Design review of a nanobody against Methyltransferase 1

The surface of Methyltransferase 1 that this nanobody covers is mostly helical, with contributions from a strand and several loops, and it mixes aliphatic and aromatic side chains with charged ones. The binder meets it mainly through its CDR2 and CDR3 loops. All structures and binding effects described here are predicted by computer rather than measured.

Target sequence: MALVEKIQLTDDFSVYANPAAKLEVEFIHKEIFIDKCYDVAPFPDDSFIVDAGGNIGMFTLYMKRKYPQSTILAFEPAPATFSTFQRNMELHNVSGVQAHQCGLGREDASLALTFYPQMPGNSTLYAEDKTNQMKSVDQNHPIAKLMQETHEVQVDVKRLSDFLGEVPNLKRVNLLKVDVEGAEMDVLRGLDDEHWDLIDNVVVELCDSKGDFATAKTLLESKGFAVAVERPDWAPPDLKMYMLIAKRN

Starting nanobody: QVQLVESGGGMVQPGGSLRLSCAASGFPFKYYEMSWVRRAPGKGPEWVSDISRLGTVIWYADSVKGRFTISRDNAKNTLYLQMNSLKPEDTALYYCARVQQFLYPVISHWGQGTQVTVSS

The predicted pose of the binder on its target:
Amino acid sequence: MALVEKIQLTDDFSVYANPAAKLEVEFIHKEIFIDKCYDVAPFPDDSFIVDAGGNIGMFTLYMKRKYPQSTILAFEPAPATFSTFQRNMELHNVSGVQAHQCGLGREDASLALTFYPQMPGNSTLYAEDKTNQMKSVDQNHPIAKLMQETHEVQVDVKRLSDFLGEVPNLKRVNLLKVDVEGAEMDVLRGLDDEHWDLIDNVVVELCDSKGDFATAKTLLESKGFAVAVERPDWAPPDLKMYMLIAKRN
Amino acid sequence: QVQLVESGGGMVQPGGSLRLSCAASGFPFKYYEMSWVRRAPGKGPEWVSDISRLGTVIWYADSVKGRFTISRDNAKNTLYLQMNSLKPEDTALYYCARVQQFLYPVISHWGQGTQVTVSS
Repeated sequence: MALVEKIQLTDDFSVYANPAAKLEVEFIHKEIFIDKCYDVAPFPDDSFIVDAGGNIGMFTLYMKRKYPQSTILAFEPAPATFSTFQRNMELHNVSGVQAHQCGLGREDASLALTFYPQMPGNSTLYAEDKTNQMKSVDQNHPIAKLMQETHEVQVDVKRLSDFLGEVPNLKRVNLLKVDVEGAEMDVLRGLDDEHWDLIDNVVVELCDSKGDFATAKTLLESKGFAVAVERPDWAPPDLKMYMLIAKRN
Repeated sequence: QVQLVESGGGMVQPGGSLRLSCAASGFPFKYYEMSWVRRAPGKGPEWVSDISRLGTVIWYADSVKGRFTISRDNAKNTLYLQMNSLKPEDTALYYCARVQQFLYPVISHWGQGTQVTVSS
């Protein structure tokens, strides 16, 4: 049973995490808090934000620090990761966060998630694709061992539109963040057209191992977004990692 | 422009010690993972040790574990490698390297290296 510890990331910021996952935590903290990869537009103080792939709560904590009056709807399917997410919301006394222990997809299901205890943010419904992505890692380097331990965990998957439909008088979704390690198209296809009309900004991080880049870009354009494409500076050339930033015209 | 300047190499007898330093400039050192890599004569590069940006995660190659200690001083923009119980097999050109990211360690920049020679 993995124990969580409080990890100090700056003088005034810490999070609970599995101590075996310190590398991932330092990396995610840099991406979000230092590189500010989700600062794609200014939002209202009372913005509504969807965190698809909440992990241990780093994105949600960042957004609540920036927009204390925001409402955040967060989704994280892995039980241990979700439990840590909730502890981090409590640690920082954040309010306005509704967290659900489920994945998002095109239809309701119970699916097997491949969970990586030492790299929980890499946990995926698509383990074969993840194995192919990891071929670029030097197998003699100890970092390759962080992905060797796996567990299968049964997780619930639900449609994002079902949750949005339960929000009374929902007028706008200022940001839909999608970082779900291979299920990006499933998340996007779980939205009804009436809810697409409410979404102002979408940020999707994906690895293009099965044509998902072109498919996601086309889908977003068909919903009326102008799509900018960035490659993360951390990604090696042979890893087809992209950040799609979709904004209304 | 990224600059990495290694120093502290030299000739030492087996069982001896050396401390390597790497002075970093031209980038915000404290936000980057750092690595030591070595190249022995006639051989390709061999990874020696990694240290995370906060210094909380450290790894060593099996061949140096227990003998070498990596450390960093983020206030001085300096990376260190303390090498103890040196063996002739440790003879190599040692490079300070900046790692682009942890999941897929890609070395983005290298120094010119400092020579370590271990011989009786």

Residues are numbered sequentially along each chain, not by an antibody scheme. Each candidate carries one swap in the binder and is compared with the reference, the best design so far, which is initially the starting nanobody.

F102N seems to leave predicted affinity intact. In CDR3, Phe102 rests against the target's Leu23 and Ile143, whereas asparagine keeps Leu23 and trades Ile143 for Phe27. A smaller, polar residue doing about as well suggests that the aromatic ring adds little here. The reference is unchanged.

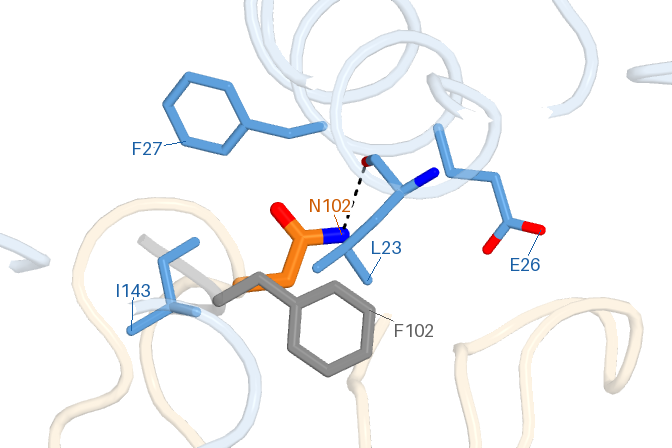
F102N, with the old side chain in gray, the new one in orange, and the target's Leu23, Glu26, Phe27 and Ile143 in blue. These views use one predicted model apiece and draw its polar contacts as dashes; the discussion ignores those that don't recur across predictions.

S52M leaves the binder's modelled hold on the target looser than that of the reference. Ser52 in CDR2 hydrogen-bonds to the target's Glu26. The methionine variant cannot be placed reliably, so its contacts are unknown, but the side chain is longer and has no hydroxyl to offer a carboxylate. Serine stays.

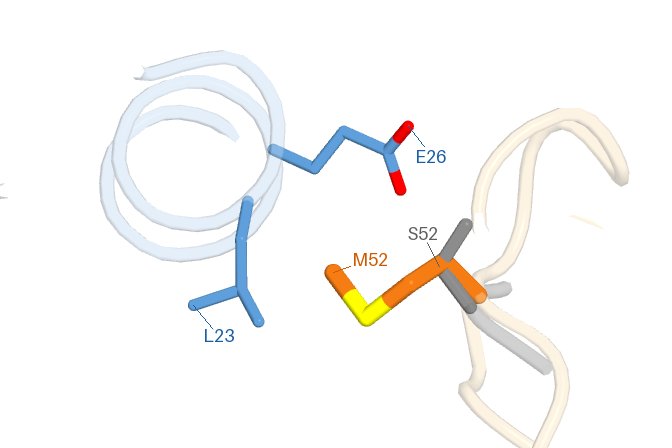
S52M beside the target's Leu23 and Glu26.

The interaction made by the D50G variant is computed to keep about the strength of the reference. Asp50 in CDR2 hydrogen-bonds to the target's His141, while glycine makes no lasting contact. The binder's Trp59 also loses the target's Ile143 and Leu146, but binder Tyr31 and Leu103 pick up target Lys30 and Met134, respectively. These shifts may offset one another, and the swap is not carried forward.

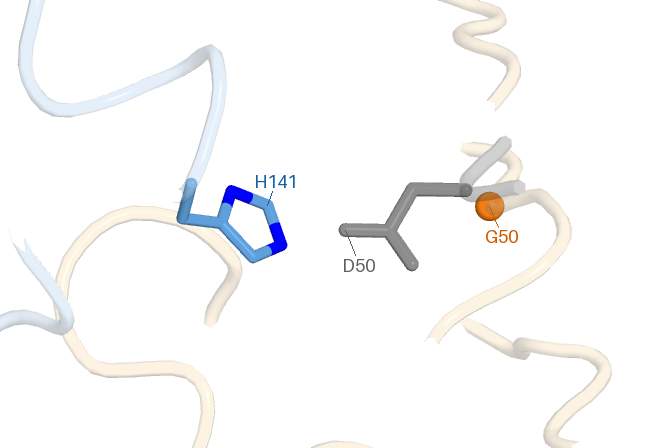
D50G and the target's His141.

Consider Y31W, which is expected to make little difference to binding. Tyr31 in CDR1 lies against the target's Ile34, and tryptophan reaches Lys30 as well. Further contacts with the target's Glu24, Glu26 and Phe27 appear elsewhere, yet the extra packing brings no clear benefit. The reference stands.

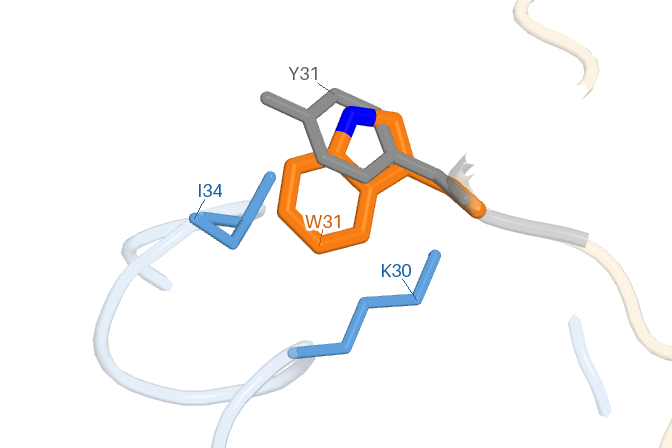
Y31W near Lys30 and Ile34 of the target.

L54F appears to diminish predicted affinity. Leu54 in CDR2 fits against the target's Leu9 and Glu26, and its backbone hydrogen-bonds to the latter. There is no trustworthy structure for the phenylalanine variant, so crowding by the rigid ring is only a possible explanation. Leucine is retained.

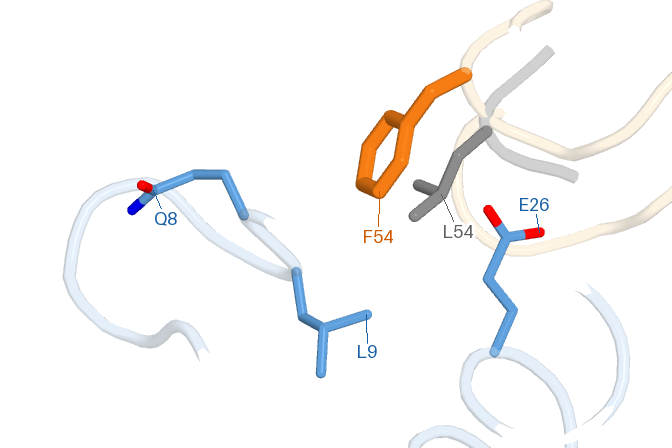
L54F with the target's Gln8, Leu9 and Glu26.

V106I loosens the binder's computed grip relative to the reference. Val106 in CDR3 only grazes the target's Pro236, and the placement of the isoleucine variant is uncertain. The contacts do not explain the loss, and the swap is set aside.

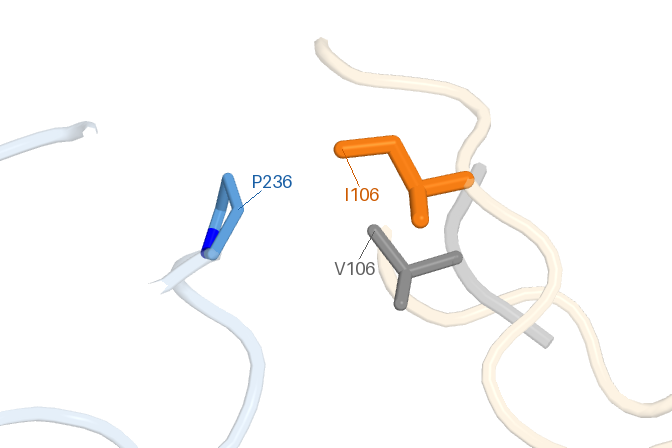
V106I next to the target's Pro236.

With F102P, the predicted interaction gains a great deal of strength over the reference. Proline keeps the contact with the target's Leu23 and exchanges Ile143 for Phe27. Its CDR3 neighbours also engage, Gln101 with target Phe27 and Leu103 with target Leu23, while the binder's Tyr31 meets target Lys30. Asparagine at position 102 touches the same two residues as proline without benefit, so the gain plausibly comes from proline's nonpolar ring or from its constraint on the loop backbone. This candidate becomes the reference.

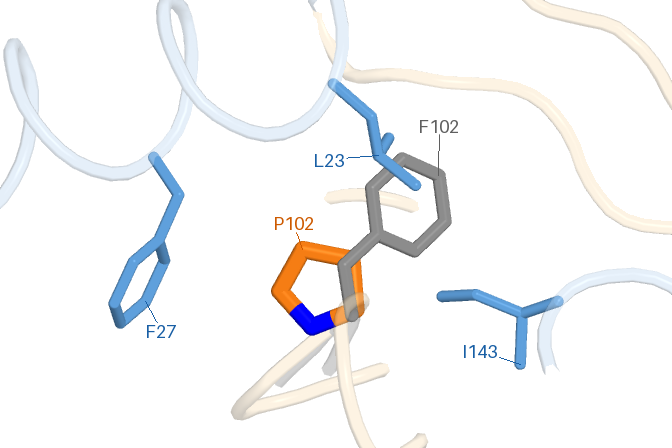
F102P among the target's Leu23, Phe27 and Ile143.

Take Y31D, which is predicted to help binding. Tyrosine at this CDR1 position now touches the target's Lys30 and Ile34; aspartate keeps only Ile34, and the binder's Arg53 gains contact with that lysine. The shorter side chain may make room for the arginine, and its negative charge may suit the basic surroundings, although no salt bridge is seen. Asp31 joins Pro102 in the reference.

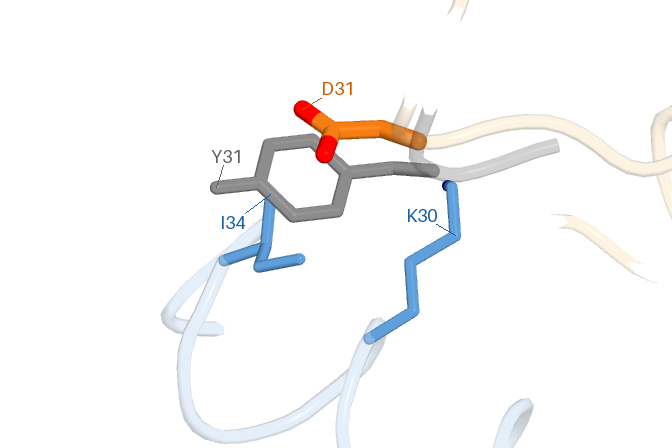
Y31D alongside the target's Lys30 and Ile34.

D50Y seems to diminish computed affinity sharply. Tyrosine gives up the CDR2 aspartate's hydrogen bond to the target's His141 and leans on Leu23 instead. The binder's Leu103 loses that same leucine and its Tyr32 loses target Lys30, though CDR3 gains contacts with target Asp233 and Pro236. Since glycine also drops the hydrogen bond without evident cost, bulk is the likelier problem. Aspartate remains.

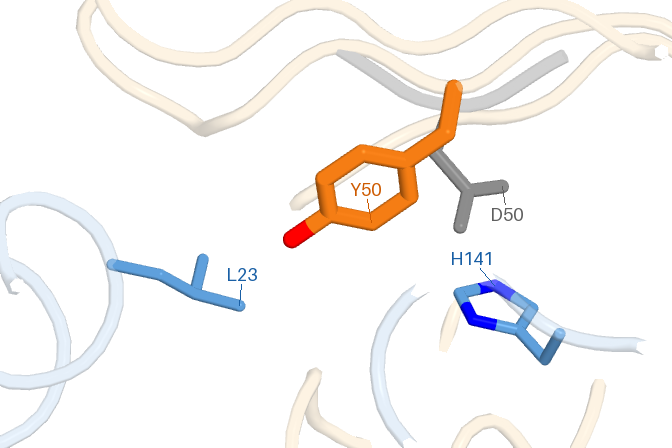
D50Y with Leu23 and His141 of the target.

W59V leaves the predicted hold far looser than in the reference. Trp59 in CDR2 spans the target's Leu23, His141, Pro142, Ile143 and Leu146, of which valine reaches only Pro142. The binder's Leu103 also comes away from target Leu23. A broad indole can bridge these separate stretches of the target, which a short branched side chain apparently cannot. Tryptophan is kept.

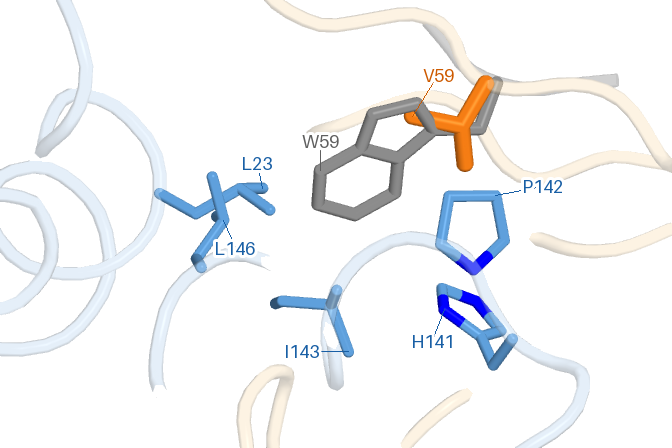
W59V facing the target's Leu23, His141, Pro142, Ile143 and Leu146.

The modelled interaction of the D31W variant loses strength against the reference. In CDR1, aspartate touches only the target's Ile34, and tryptophan adds Thr10, His29 and Lys30. CDR2, however, gives ground: Arg53 loses target Lys30, Leu54 loses its backbone hydrogen bond to target Glu26, and Val57 loses target Leu23. The large ring may win its contacts at the expense of more useful ones. Asp31 stays in the binder.

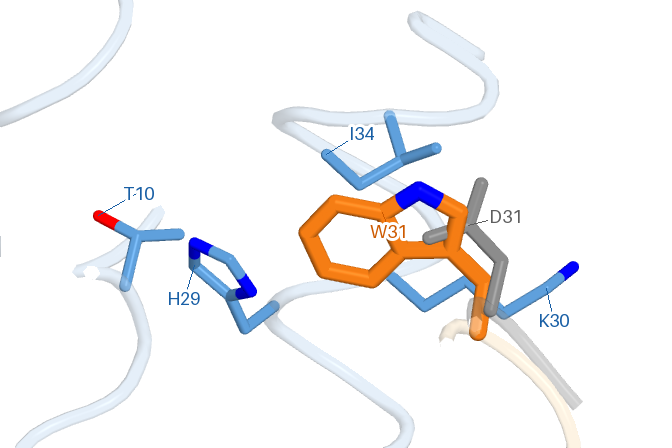
D31W near the target's Thr10, His29, Lys30 and Ile34.

Turning to P105W, this swap is expected to help binding. In the reference, Pro105 of CDR3 sits against the target's His141. Tryptophan preserves that contact and adds a hydrogen bond to the histidine, while the binder's Leu103 gains target Phe27. An indole offers both a wide face and a hydrogen-bond donor, which proline lacks, and these probably contribute. The reference now carries Trp105 too.

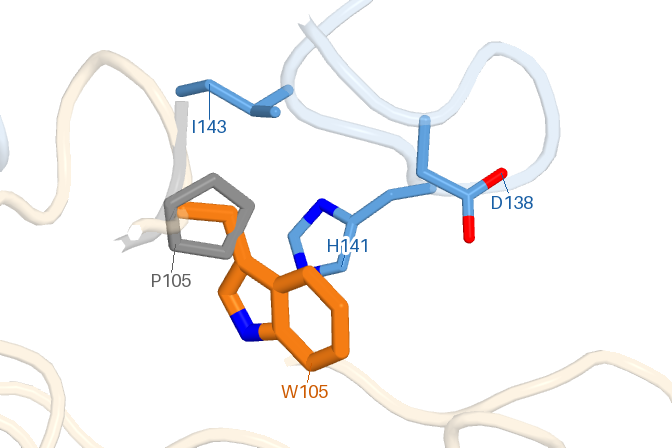
P105W with the target's Asp138, His141 and Ile143.

S52A appears to lower predicted affinity. Without serine's hydroxyl, this CDR2 residue no longer hydrogen-bonds to the target's Glu26 and merely brushes it and Leu23. The backbone bond from the binder's Leu54 to that glutamate disappears as well. With both a smaller and a larger replacement faring worse, the hydroxyl is likely what matters. The swap is dropped.

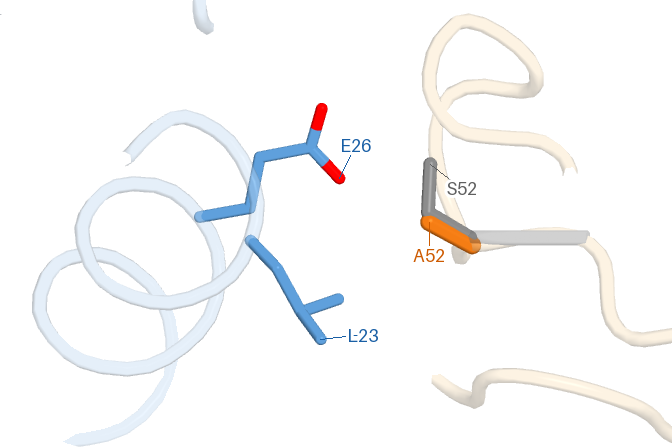
S52A beside Leu23 and Glu26 of the target.

L103V leaves the computed hold looser than the reference's. Leu103 in CDR3 touches the target's Leu23, Glu24, Phe27 and Met119, whereas valine retains only Met119. Both side chains are hydrophobic, so the difference is probably reach, with valine too short to meet the helix. Leucine is retained.

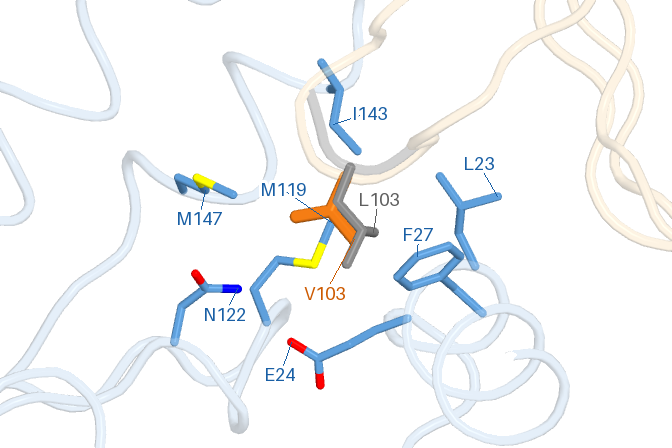
L103V amid target residues including Leu23, Glu24, Phe27 and Met119.

The D50S variant is predicted to interact about as strongly as the reference. Serine, like aspartate, hydrogen-bonds from CDR2 to the target's His141. Taken with glycine and tyrosine, this suggests that the position needs compactness more than charge. The reference keeps aspartate.

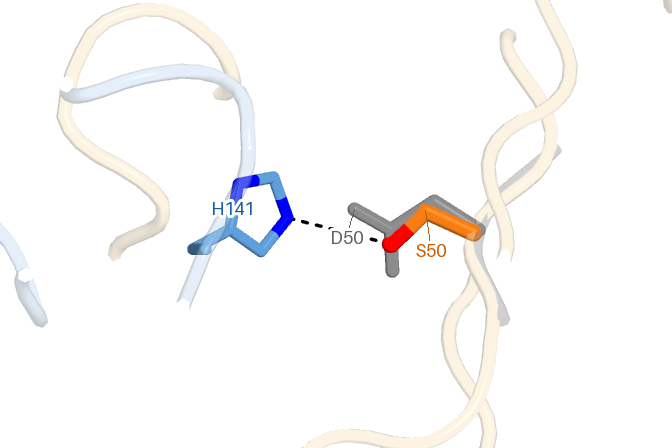
D50S next to the target's His141.

Now consider V106I on the current reference, where it makes no clear difference to modelled binding. Here Val106 of CDR3 rests on the target's Trp234, and isoleucine adds Pro236. The same swap fares worse in the starting nanobody, so its effect seems to depend on the surrounding residues. Valine stays.

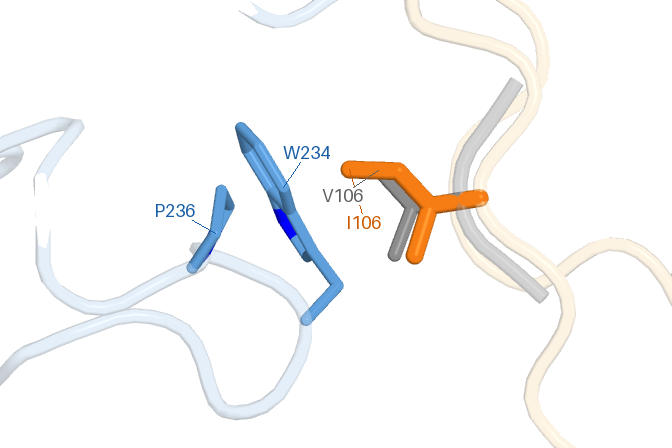
V106I with the target's Trp234 and Pro236.

The best design overall is Y31D+F102P+P105W. It is predicted to bind far better than the starting nanobody, and its interface is modelled with confidence.

Final sequence: QVQLVESGGGMVQPGGSLRLSCAASGFPFKDYEMSWVRRAPGKGPEWVSDISRLGTVIWYADSVKGRFTISRDNAKNTLYLQMNSLKPEDTALYYCARVQQPLYWVISHWGQGTQVTVSS

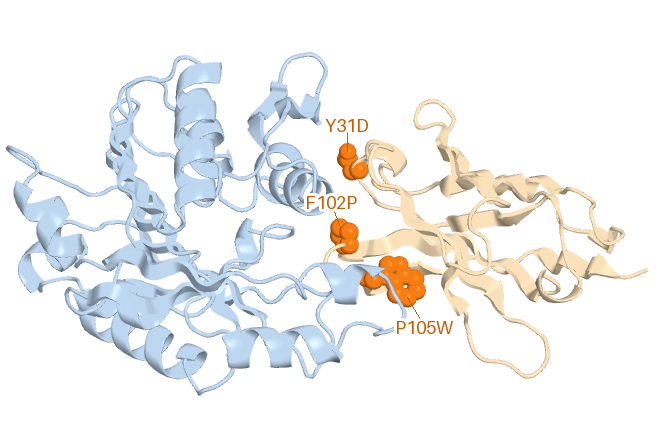
The whole final complex, with the target in pale blue, the binder in pale orange and the side chains of Y31D+F102P+P105W as orange spheres.

The predictions favor a binder that holds both the target's helical stretch from Lys22 to Ile34 and its patch around His141. In CDR2, that means a small hydroxyl-bearing side chain at 52 for target Glu26, leucine at 54, and a broad tryptophan at 59 to link the two regions. In CDR3, they favor proline at 102 against target Leu23 and Phe27, the reach of leucine at 103, and tryptophan at 105 to both cover and hydrogen-bond target His141. The binder's Trp47, Arg53, Thr56 and Tyr104 also form part of the interface, though no candidate tests them.

Binder position 31 does best with aspartate, position 50 accepts aspartate, serine or glycine, and position 106 gains nothing from isoleucine over valine. The predictions argue against large aromatics at 31, 50 and 54, against removing the hydroxyl at 52, and against shortening 59 or 103. Extra contact from one side chain is a poor guide on this surface when it costs the neighbouring loops their own.